The target was a response regulator receiver protein from Ktedonobacter.

Target sequence: MPKRVLVVEDEADIQTAVRTLLENSDYEVTSAENGLVALELLEQGLQPDILLLDLMTPSMSGYSLLYELHRRGISNTFSTIVMSGDVLTKQQIDLFGIKGFISKPFDIDELQAMIASV

Starting binder sequence: MRFSRRQVRRFADRLPRRADRSLSPRARRFARRLARQLRRSGGDPRIALRLLLRFRQELRRRRRRRRR

Folding the sequences together gives this model.
């Protein structure tokens, strides 16, 4: 069974490029434009293996997603990888159960290696 | 799979248009350089994603500088 990735990304062109990159590596990809859409998909029964979350959006919806996953006690049902230029503290990484943090997401080798490692 | 020539042209054309008024002439020139690299990429999703993410980083850097 291919690993299933839920990509949370509000930039349509970036979302399309990430989907194509991952599908070329045999992942099954579902995309959400923000954290609310991601939560709706999860509530409707989507069961990803990996959550790839872009926190560099202007909205706080990505951060709110991490908090809500924590509050619901489901942070560990999938491996969460965060793409961010924002700094997450070690305490936040531990709190949200984040398995990977990519500070330079334009380093595509690092991005792909992180996704493959989890 | 690679992006089609039409998709690549769309990505490349959008970069200069997505620049807002706060972008400097240097930032706009950067967007045009990335658009040219996109057009020459052959639709490679690795190259396309790298360029789109680097452009977004420049836009965010410009927004942070504007607040000072």

All structures and binding changes described here were computational predictions, not experimental observations.

The first candidate carried L53F, and predicted binding moved sharply downward from that of the starting design. In the binder's third helix, L53 had nestled against the target's I14, P105 and F106. Phenylalanine lost P105, and contacts shifted elsewhere, with the binder's R50 leaving the target's I108. The rigid ring probably fitted this hydrophobic patch less well than leucine.

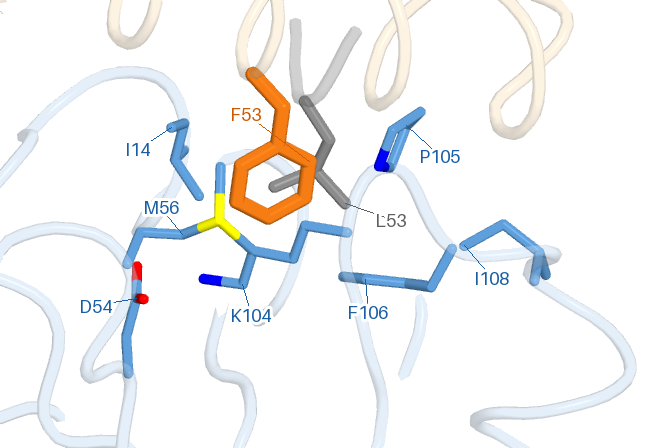
L53F near the target's I14, P105 and F106, with the old side chain gray, the new one orange and target residues blue. In every panel, a dashed line is a polar contact in that particular model; the discussion ignores those that don't recur across predictions.

R46M greatly underperformed the starting design in the model. R46, on the same helix, had lain against the target's L21 and I108 while forming a salt bridge with D109 and a hydrogen bond to Q112. The variant could not be placed reliably. Methionine could mimic arginine's hydrocarbon stem but not its charged tip, which suggested that the polar contacts mattered.

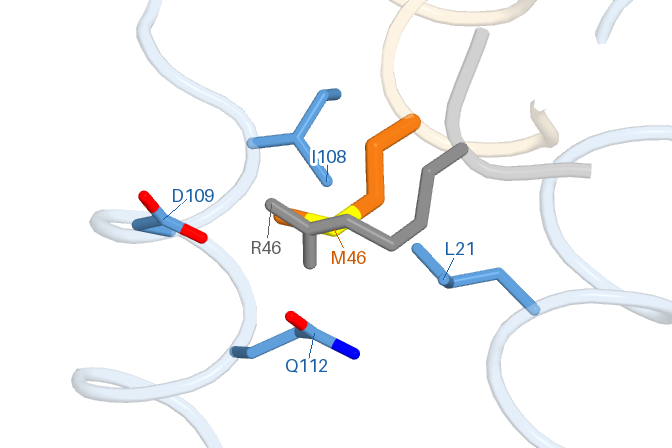
R46M near the target's L21, I108, D109 and Q112.

R18N, L53W and R54W together likely made a far looser binder. R18, in the first helix, had paired with the target's E11, L53 had occupied the hydrophobic patch, and R54 had rested against the target's F106. No trustworthy binding arrangement emerged. Lost charge and added bulk were both plausible causes.

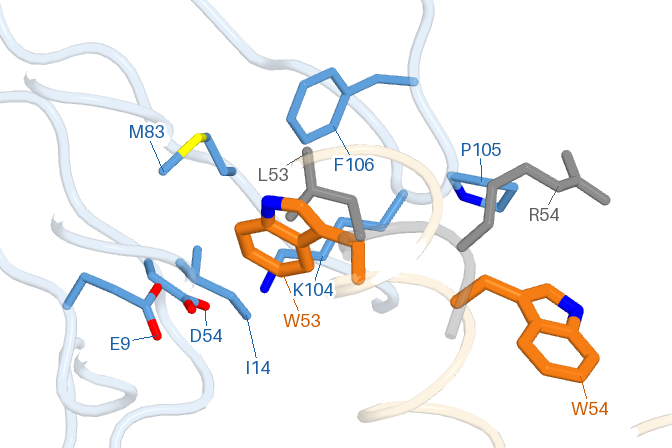
L53W and R54W near the target's I14, P105 and F106.

All told, the R14G, L52Y and R60H variant was predicted to bind much more weakly. R14 had formed a salt bridge with the target's D13, L52 had touched D13 and I14, and R60 had hydrogen-bonded to the backbone of M56. The new complex was too uncertain to read. Glycine removed a charge and may have loosened the first helix, but no substitution could be singled out.

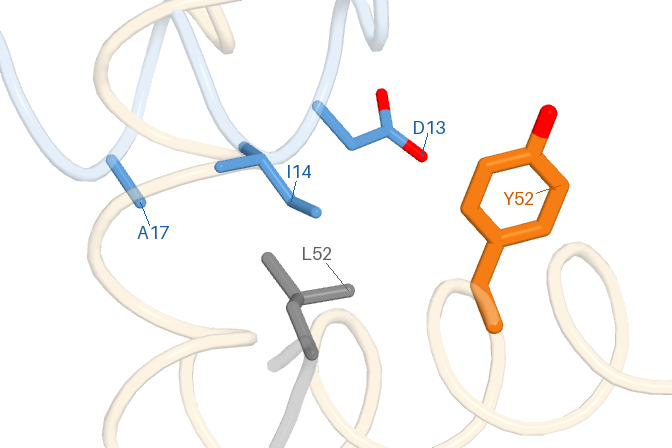
L52Y, laid onto the earlier design's pose, near the target's D13, I14 and A17.

R18I, modelled alone, appeared to impair binding severely and left the binder's position unresolved. Isoleucine could not replace the salt bridge to the target's E11. Like asparagine earlier, it was short and uncharged, so this acidic loop seemed to call for a long, positive partner.

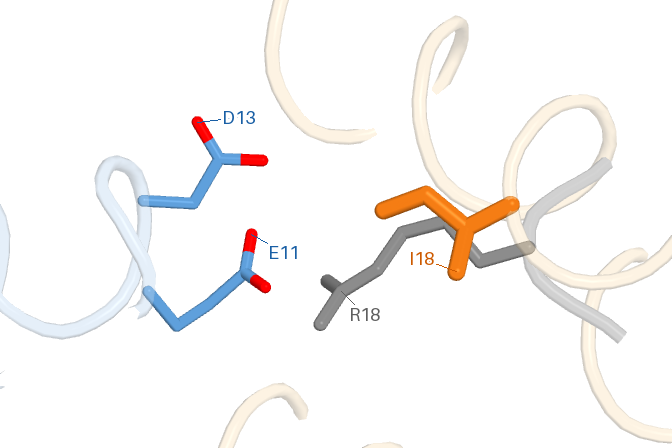
R18I near the target's E11 and D13.

A27G strengthened predicted binding and was carried forward as the best design so far. Position 27 lay in the binder's second helix, where neither residue made lasting contact with the target, so the contacts did not explain the gain. Glycine usually destabilizes helices, but its flexibility may have let this fold settle differently.

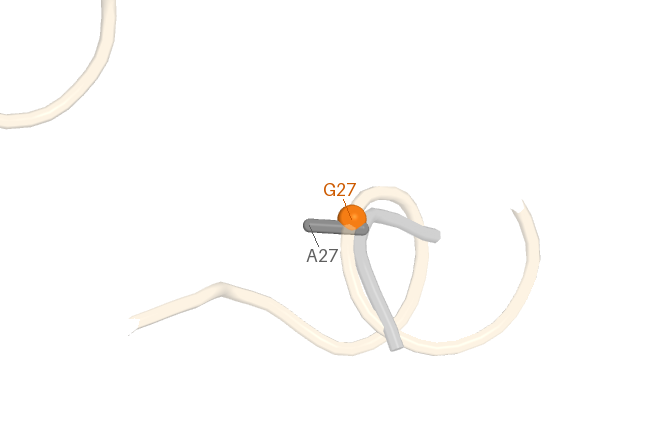
A27G, with no target residue close enough to be drawn.

With M1R, R28M and R50S, modelled binding stayed about level with the best design so far, and the set was not kept. At the binder's N-terminus, arginine retained the backbone hydrogen bond to the target's N24 and added one to T20. In the third helix, S50 still touched the target's I108 and gained a hydrogen bond to the backbone of F106. Position 28 stayed off the interface. Added hydrogen bonds thus did not guarantee a better outcome.

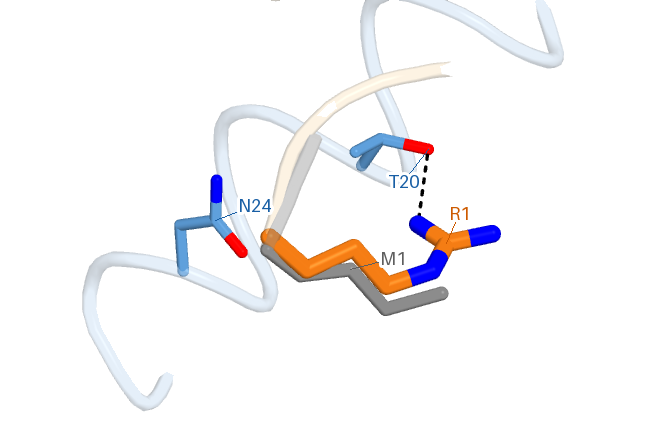
M1R near the target's T20 and N24.

The set G27A, R39S and R54Q fell far short of the best design so far in predicted binding. Positions 27 and 39, in the second helix, had no stable contact before or after, and Q54 met the target's F106 as arginine had. The contacts offered no explanation, although undoing the favorable glycine may have contributed.

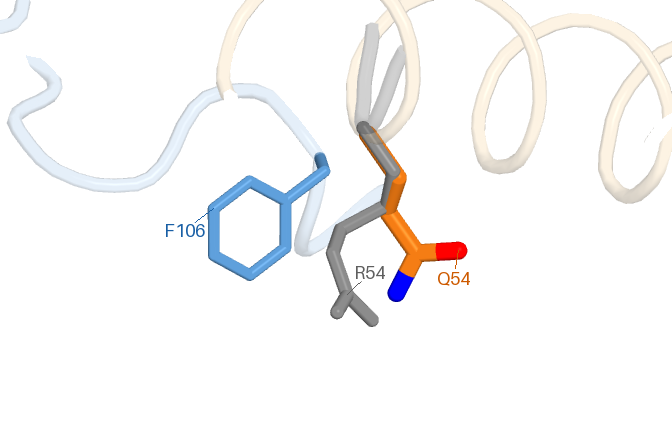
R54Q beside the target's F106.

Q7S was expected to make a much looser binder. Q7, in the first helix, had only grazed the target's T16, and the shorter serine lost that touch. So faint a contact hardly accounted for the drop; serine's weaker preference for helices was another possible cause.

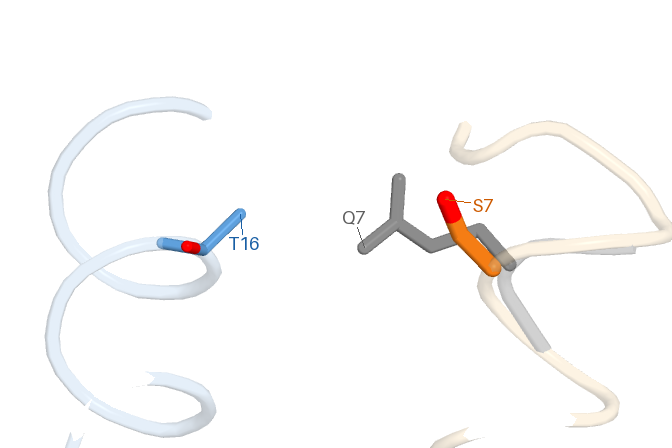
Q7S near the target's T16.

The F3Q, R14Y and L52N variant bound far more weakly in the model, which found no dependable placement for it. F3, in the binder's opening loop, had covered the target's T16, A17 and T20, while L52 had lain against D13 and I14. Polar amides probably suited these positions poorly, and tyrosine could not reproduce R14's salt bridge to D13. The individual effects remained inseparable.

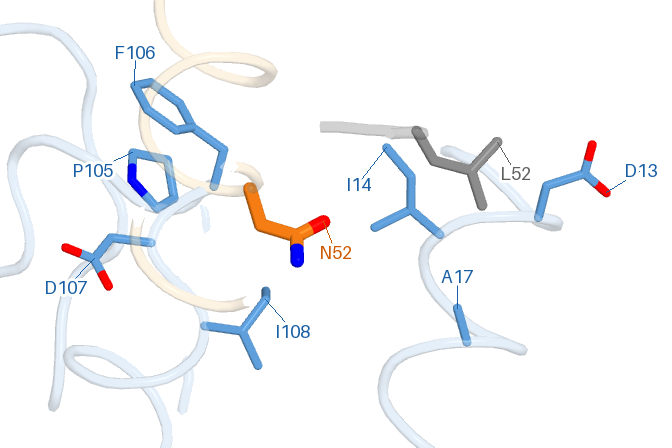
L52N, laid onto the earlier design's pose, near the target's D13, I14 and A17.

Modelled together, L52V, R56Y and R64L appeared to damage binding greatly. Along the third helix of the best design so far, R56 formed salt bridges with the target's E9 and D54, and R64 with D86. The variant's contacts could not be established. Both charges were gone, and valine offered less reach toward the target's I14, any of which could have mattered.

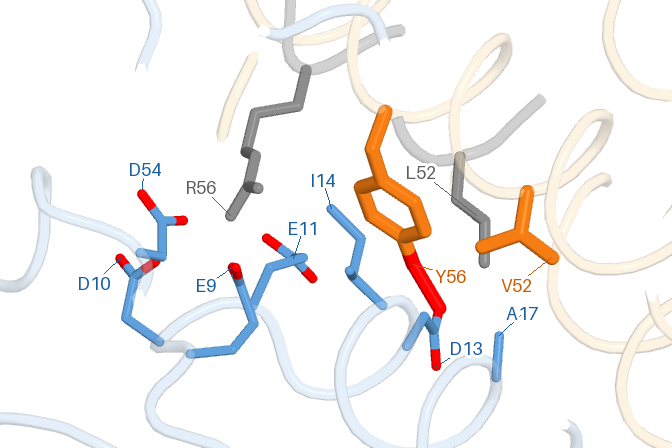
R56Y and L52V near the target's E9, D13, I14 and D54.

F11T, L49K and L53Y weakened predicted binding drastically. F11, in the first helix, had leaned on the target's D13, and L49, in the third, on the nonpolar A17, V18 and I108. No reliable complex resulted. Burying a lysine there would probably have been costly, and tyrosine was another aromatic replacement for L53 to appear in a poorly rated candidate.

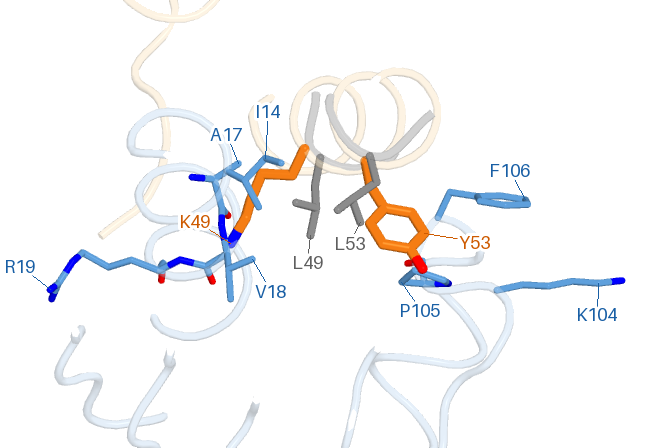
L49K and L53Y, laid onto the earlier design's pose, near the target's I14, A17, V18 and F106.

With M1R, P16L and R50S, predicted binding moved upward, and all three were carried into the new best design so far. R1 again hydrogen-bonded to the target's T20 and N24, and this time also formed a salt bridge with E23. S50 again bonded to the backbone of the target's F106, while the binder's R14 lost some close contact with D13 but kept its salt bridge. Position 16 made no steady contact, though replacing proline may have stabilized the first helix. Since M1R and R50S had brought no gain alongside R28M, the accompanying substitution seemed to matter, but none was tested alone.

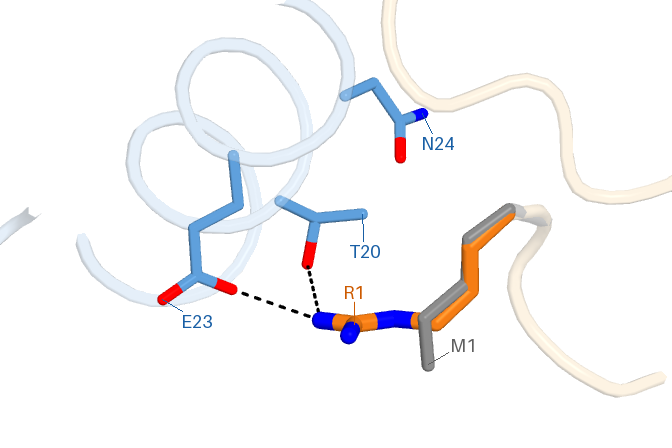
M1R near the target's T20, E23 and N24.

S24N, R54Q and L59M roughly matched the best design so far in the model and were not retained. The binder's positions 24, in a loop, and 59, in the third helix, stayed clear of the target. Q54 preserved the contact with the target's F106, and R56 gained a salt bridge to E11. Glutamine's tolerance here suggested that R54Q had not driven the earlier loss alongside G27A and R39S.

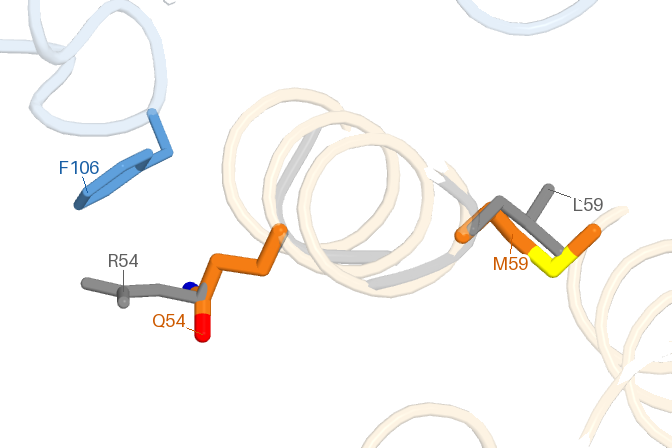
R54Q and L59M, with the target's F106.

R1E, R14K and L49R likely made a far looser binder, one the model could not position with confidence. Glutamate put a negative charge where R1 had paired with the target's E23, whereas lysine conserved the charge facing D13. Arginine at 49, like lysine before it, brought a charge to the nonpolar surface around the target's A17 and V18. Repulsion and charge burial were plausible but unseparated causes.

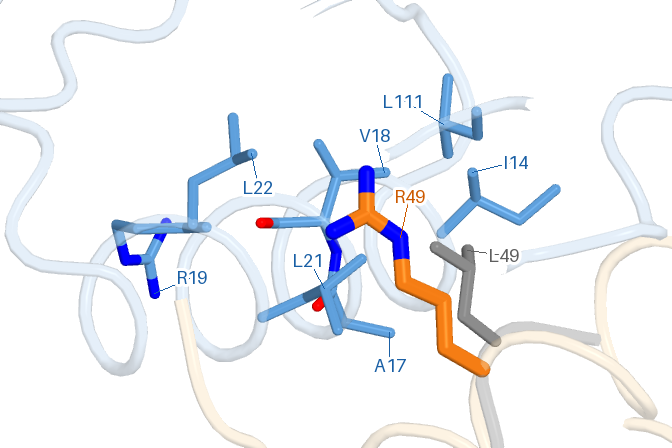
L49R, laid onto the earlier design's pose, near the target's A17, V18 and L21.

The R6E, R60E and R63A variant was predicted to bind about as well as the best design so far and was not adopted. Position 6, in the first helix, made no lasting contact, and A63 gave up only a glancing touch on the target's P58. E60 still lay against the target's M56 but hydrogen-bonded to the backbone of T57 instead of M56. The binder's R14 and R56 also drew closer to the target's D13 and M56, respectively. These arginines at 6, 60 and 63, which lacked acidic partners, appeared replaceable.

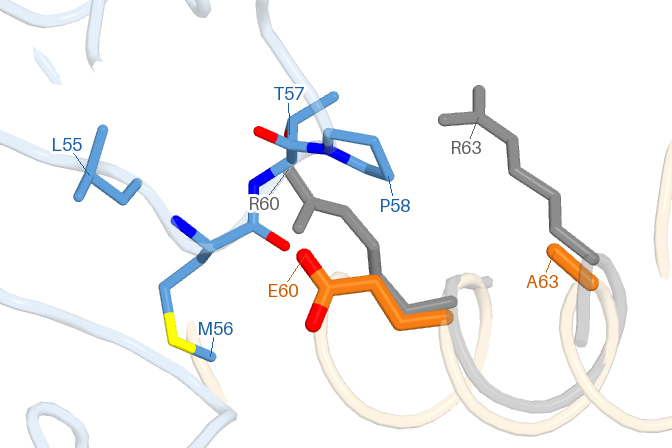
R60E and R63A near the target's M56, T57 and P58.

The best design overall combined A27G with M1R, P16L and R50S. It was predicted to bind far better than the starting design, through a confidently modelled interface.

Final binder sequence: RRFSRRQVRRFADRLLRRADRSLSPRGRRFARRLARQLRRSGGDPRIALSLLLRFRQELRRRRRRRRR

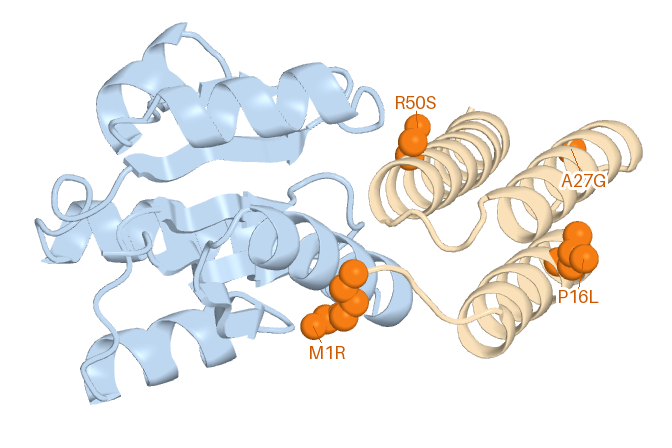
The final complex, with the target pale blue, the binder pale orange and side chains that differ from the start as orange spheres.

For this target, the predictions favored a nonpolar core of binder leucines: L49 against the target's A17, V18 and I108, L52 against I14, and L53 against I14, P105 and F106, with F3 covering T16, A17 and T20. Around it they favored arginines facing target acids: R18 with E11 and R46 with D109, both supported by single substitutions, and, less directly, R1 with E23, R14 with D13, R56 with E9 and D54, and R64 with D86. A small polar S50 suited the backbone of the target's F106, while binder positions 54 and 60 tolerated change. Near or beyond the interface's edge, the model preferred Q7, G27 and, tentatively, L16. It disfavored aromatic rings at 53, stripping the charge from paired arginines and, on the evidence of combined substitutions, charged or polar side chains in the leucine core.